Researcher: The target is a bacterial carboxymuconolactone decarboxylase-like domain-containing protein: MGEQTALNQKRMELLKKFRSAAPDFMAAEFGVLQKVYSEGALAVKVKRLMSLAIALRAGCINCILSQTQYALDAGATREEILETIEVVVAMSGTTGIAESLRVIEYLDEQGKL

The starting antibody Fv, numbered sequentially along each chain, is: VH: DVQLQESGPSLVKPSQTLSLTCSVTGDFITIDNLSWIRKFPGNRLEYMGYVFDDGGRNYNPSLKSRISITRDTSKNQYYLDLNSVTTEDTATYYCANLLYGYWGQGTLVTVSA VL: DIVLTQSPATLSVTPGNSVSLSCRASQSEEFLFHWYQQKSHESPRLLIKADTQRVSGIPSRFSGSGSGTDFTLSINSVETEDFGMYFCQQQSPSRSTFGGGTKLEIK

Modeller: Every structure and binding outcome here comes from computation, not measurement.

Researcher: The first mutant has heavy R to G at position 57 and light S to T at position 28. R57 has a backbone-to-backbone hydrogen bond with target E39, and S28 grazes target M12. What happens?

Modeller: It is predicted to bind worse than the start, and it has no reliable placement on the target. Glycine could loosen the loop that meets target E39, but neither edit is tested alone.

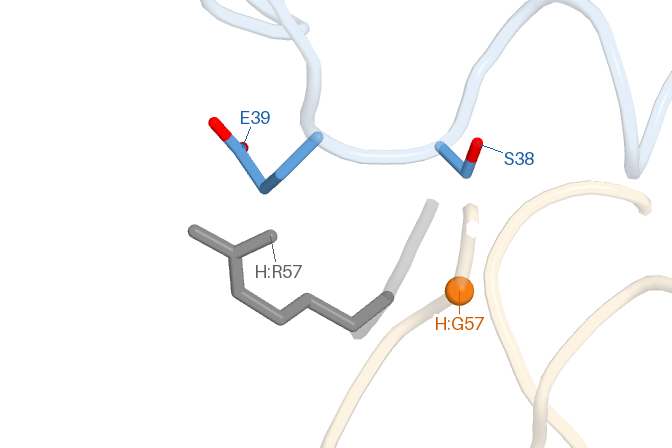
Heavy R to G at position 57 near target S38 and E39, with the old side chain gray, the new one orange and the target's residues blue. The close-ups each come from a single predicted structure, whose polar contacts are dashed; the text counts only contacts that most of the models share.

Researcher: What about heavy Y to R at position 50 with light F to M at position 31? Y50 hydrogen-bonds to the backbone of target Q34, and F31's backbone to target R19.

Modeller: Predicted affinity is lower, and the pose is uncertain. Both edits remove aromatic rings that may support their loops.

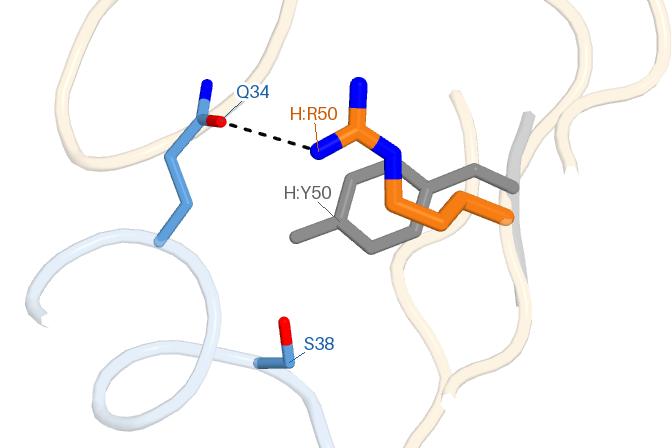
Heavy Y to R at position 50, with target Q34 and S38.

Researcher: Take three light edits: L to F at position 32, D to P at position 51 and Q to F at position 91. L32 rests against target R19 and F30, D51 forms a salt bridge with that R19, and Q91 also meets F30.

Modeller: That is a predicted loss, with no settled binding mode. Two added rings may crowd target F30, and proline cannot supply the salt bridge.

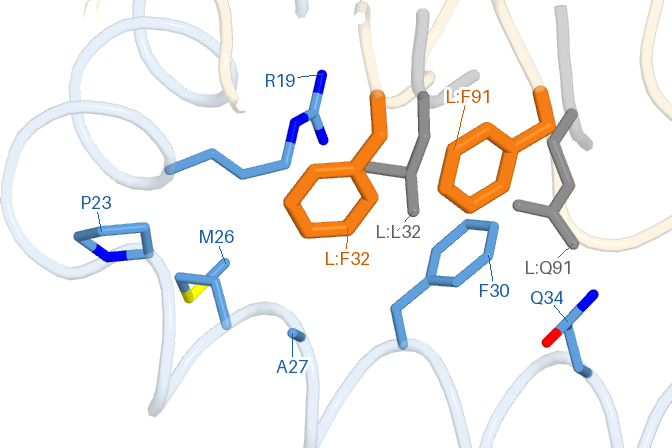
Light L to F at position 32 and Q to F at position 91, with target residues including R19 and F30.

Researcher: Suppose we combine heavy R to K at position 57, light F to L at position 31 and light S to A at position 92. The first two make backbone bonds to target E39 and R19, while S92 skims target F30 and Q34.

Modeller: This mutant is predicted to bind more weakly. Its position on the target is unclear, even though lysine preserves the positive charge.

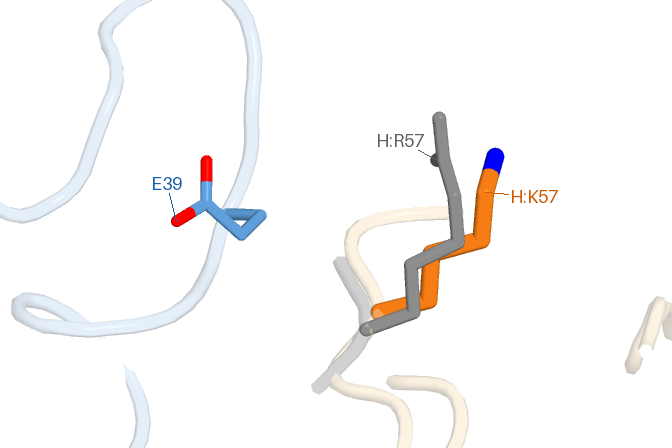
Heavy R to K at position 57, beside target E39.

Researcher: And heavy R to L at position 57 with light F to L at position 31, changing those same two backbone-bonding residues?

Modeller: The pair is expected to reduce affinity, again without a dependable pose. Leucine can make backbone bonds too, so the original side chains may help shape the loops. The starting design remains the current lead.

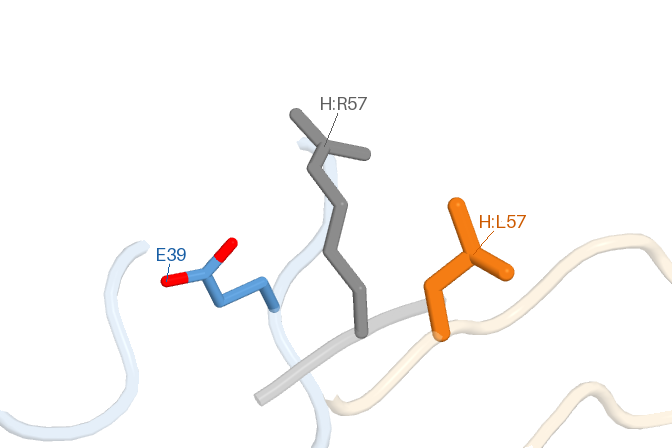
Heavy R to L at position 57, beside target E39.

Researcher: How about heavy N to Q at position 58 and light S to M at position 92? N58 brushes target Y37, S38, E39 and V44, and S92 brushes target F30 and Q34.

Modeller: Predicted binding is about the same, so the current lead stays. Q58 has no lasting contact and M92 only grazes target F30. Neither position seems to contribute much here.

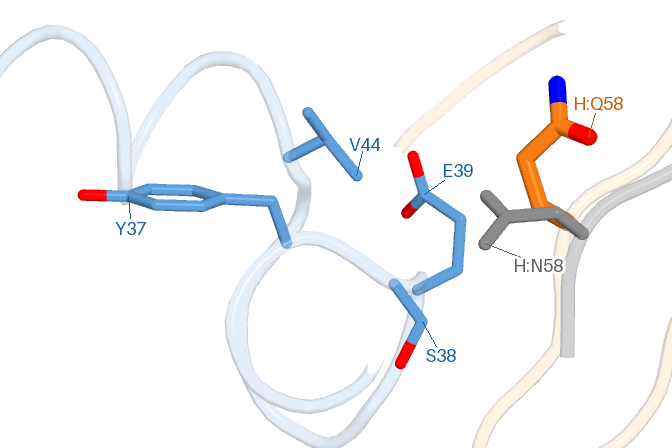
Heavy N to Q at position 58, with target Y37, S38, E39 and V44.

Researcher: Consider heavy Y to P at position 50, heavy F to L at position 52 and light T to V at position 52. Y50 bonds to target Q34, F52 leans on target K35, and T52 just reaches target S20.

Modeller: The combination is predicted to bind worse, and no trustworthy complex emerges. Proline loses the tyrosine's hydrogen bond and could distort the strand, though the three effects cannot be separated.

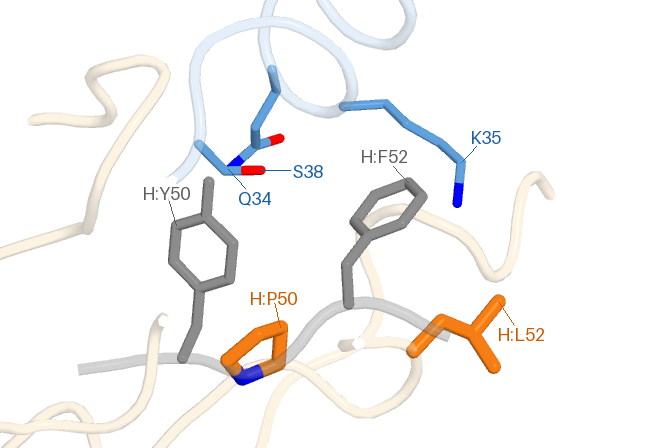
Heavy Y to P at position 50 and F to L at position 52, with target Q34, K35 and S38.

Researcher: What if heavy F to L at position 52, against target K35, comes with light E to D at position 30? E30 has a salt bridge with target R11, contacts target L15 and Y70, and hydrogen-bonds to that tyrosine.

Modeller: That gives a large predicted gain and becomes the current lead. L52 still meets target K35, while D30 keeps the glutamate's contacts and adds target M12. Light S28 also settles against M12, and heavy N58 engages target S38 and the Y37 backbone, although heavy Y50 loses its bond. The shorter side chains may allow a closer fit, but the credit belongs to the pair.

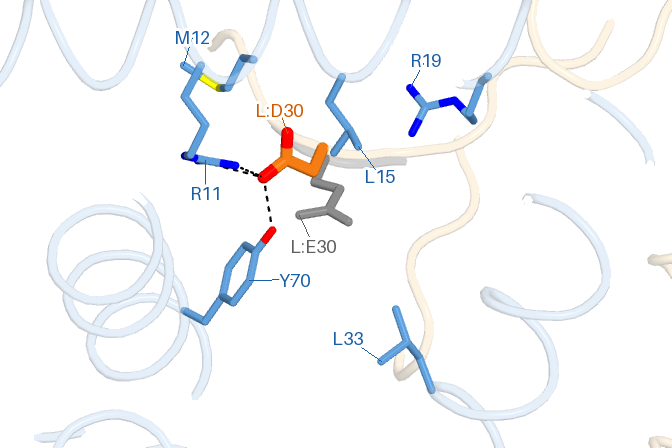
Light E to D at position 30, with target residues including R11, M12, L15 and Y70.

Researcher: On that lead, take heavy N to T at position 33, light S to N at position 28 and light S to L at position 92. N33 grazes target Q34, S28 lies against target M12, and S92 skims target F30.

Modeller: The mutant is predicted to bind more tightly, so all three carry forward. N28 keeps target M12 and hydrogen-bonds to target Q9, while T33 and L92 remain marginal. Heavy Y50 regains its bond, and light D51 loses its salt bridge. The longer reach of the N28 amide may help.

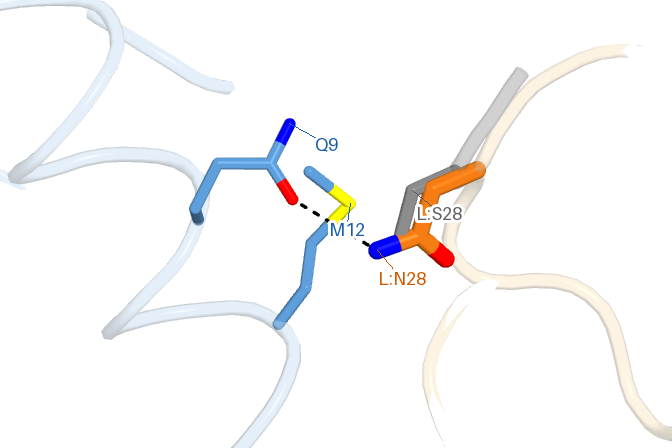
Light S to N at position 28, with target Q9 and M12.

Researcher: What about light D to E at position 30 with light L to N at position 32? D30 contacts target R11, L15, R19 and Y70, and L32 sits against target R19 and F30.

Modeller: Predicted affinity is far lower. E30 retains the aspartate's contacts, but N32 hardly reaches either partner. Losing a nonpolar side chain beside target F30 is a plausible cause, though the longer acid may contribute.

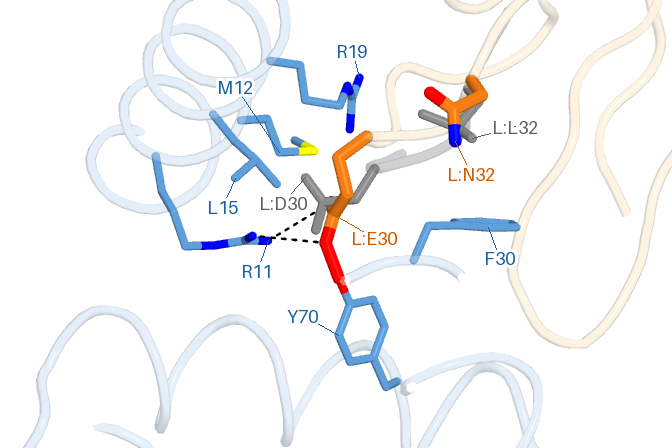
Light D to E at position 30 and L to N at position 32, with target residues including R11, R19, F30 and Y70.

Researcher: Now take heavy R to A at position 57, light L to D at position 32 and light P to W at position 93. R57 bonds to target E39, L32 covers target R19 and F30, and P93 nestles against target F30, L33 and Q34.

Modeller: The predicted loss is large, with no convincing pose. Aspartate brings charge to a nonpolar patch, and tryptophan may be too bulky for the proline's place.

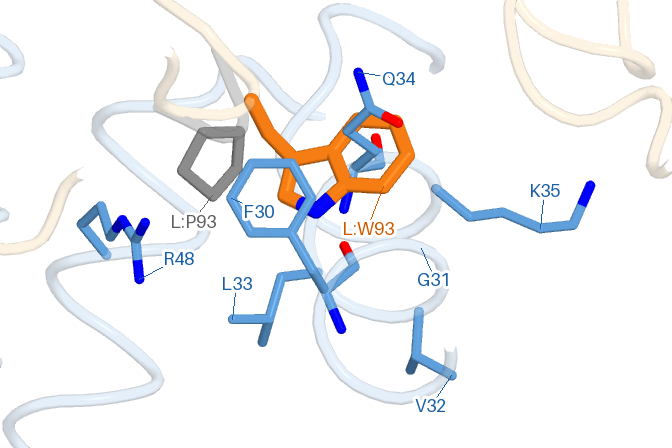
Light P to W at position 93, overlaid on the current lead's pose, with target residues including F30, L33 and Q34.

Researcher: And heavy D to I at position 53 with light F to Y at position 31? In the current lead, D53 forms a salt bridge with target K35, and F31's backbone bonds to target R19.

Modeller: Predicted affinity is essentially unchanged, and neither edit is kept. I53 has no stable contact, while Y31 preserves the backbone bond. That salt bridge appears dispensable.

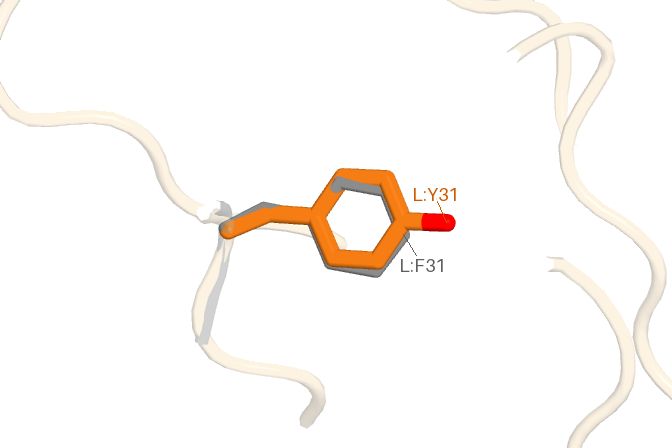
Light F to Y at position 31, with no target residue near enough to draw.

Researcher: Suppose we pair heavy G to M at position 55 with light N to D at position 28. G55 brushes target E39, while N28 bonds to target Q9 and contacts target M12.

Modeller: It is predicted to bind more weakly. M55 still only brushes E39, and D28 trades the Q9 bond for a salt bridge with target K16. Heavy N58 and light G68 also gain hydrogen bonds, so the contacts don't readily explain the loss.

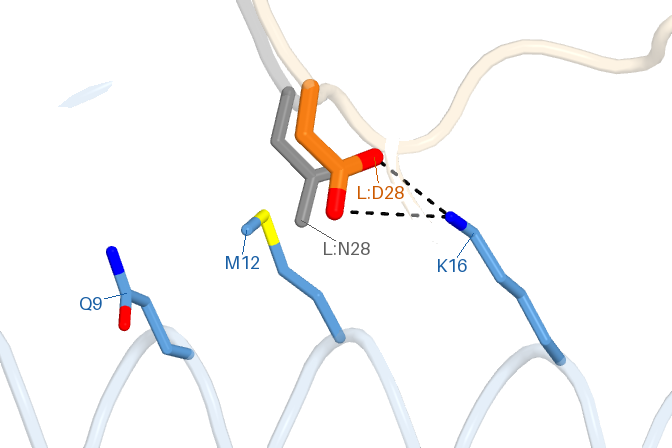
Light N to D at position 28, with target Q9, M12 and K16.

Researcher: How about heavy D to S at position 54 and light E to S at position 29? D54 forms a salt bridge with target K35, and E29 lies near target D73.

Modeller: These edits are expected to enhance affinity, and the mutant becomes the current lead. S29 grazes target M12, S54 has no persistent contact, and heavy D53 also loses its bridge to K35. Relieving the repulsion from target D73 may outweigh those losses.

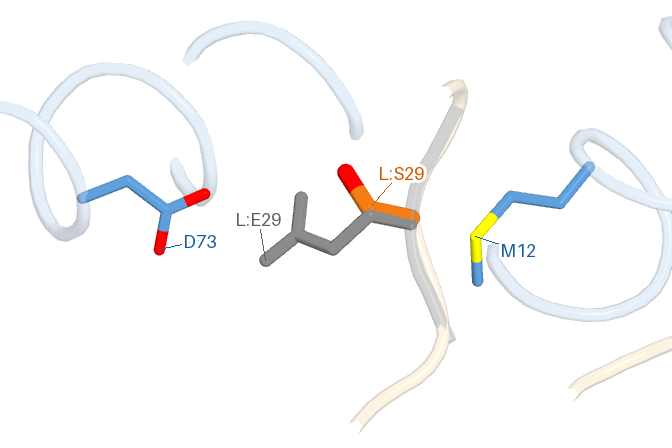
Light E to S at position 29, with target M12 and D73.

Researcher: What about light S to M at position 29 with light Q to I at position 53? S29 skims target M12, and Q53 rests on target P23.

Modeller: That mutant is predicted to bind worse. M29 presses against target Y70 and D73, I53 keeps target P23, and light D30 adds target M12. Methionine might shield D73 from water, but the contacts alone don't account for the result.

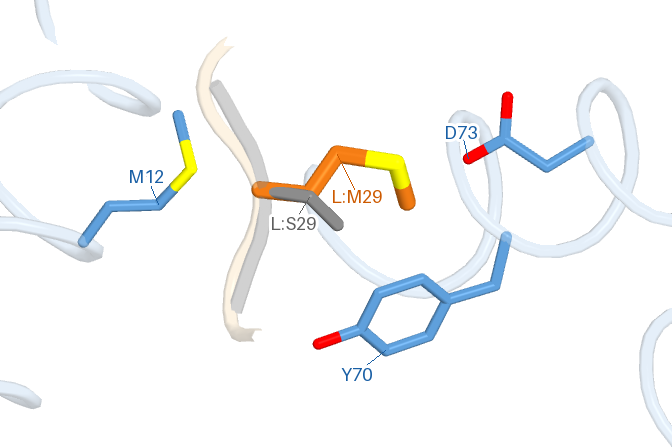
Light S to M at position 29, with target M12, Y70 and D73.

Researcher: Which design is best overall?

Modeller: The current lead, carrying heavy T33, L52 and S54 and light N28, S29, D30 and L92. It has a confidently modelled interface and is predicted to bind far better than the start.

Its sequence is: VH: DVQLQESGPSLVKPSQTLSLTCSVTGDFITIDTLSWIRKFPGNRLEYMGYVLDSGGRNYNPSLKSRISITRDTSKNQYYLDLNSVTTEDTATYYCANLLYGYWGQGTLVTVSA VL: DIVLTQSPATLSVTPGNSVSLSCRASQNSDFLFHWYQQKSHESPRLLIKADTQRVSGIPSRFSGSGSGTDFTLSINSVETEDFGMYFCQQQLPSRSTFGGGTKLEIK

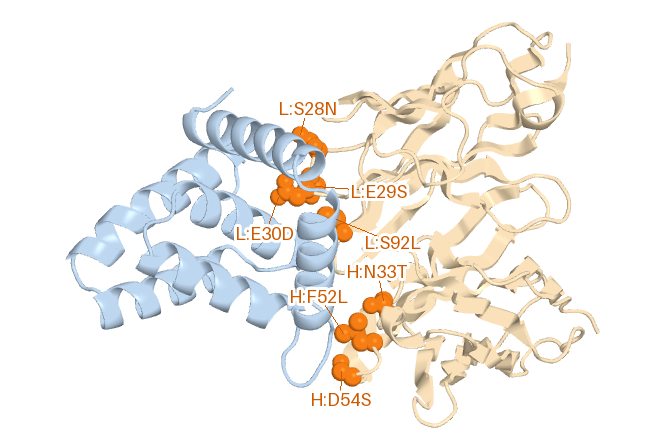
The final complex, with the target pale blue, the binder pale orange and side chains that differ from the start as orange spheres.

Researcher: What does this target want from a binder?

Modeller: The predictions favor a short acid at light 30 facing target R11 and Y70, a neutral amide at light 28 beside target M12, and a small uncharged residue at light 29. Around target F30, they favor light L32, Q91 and the compact P93. Light 31 bonds to target R19 through its backbone, and an aromatic side chain seems to suit it.

On the heavy chain, they favor Y50, L52, R57 and N58 along target Q34 to E39, largely through hydrogen bonds to the target's backbone. Heavy D32 pairs with target K35 in the final model, and acids at heavy 53 and 54 seem optional.

They argue against an acid near target D73, polar replacements for light L32, large rings crowding target F30, and replacing heavy Y50 or R57. Every mutant combines edits, so each of these preferences is an inference.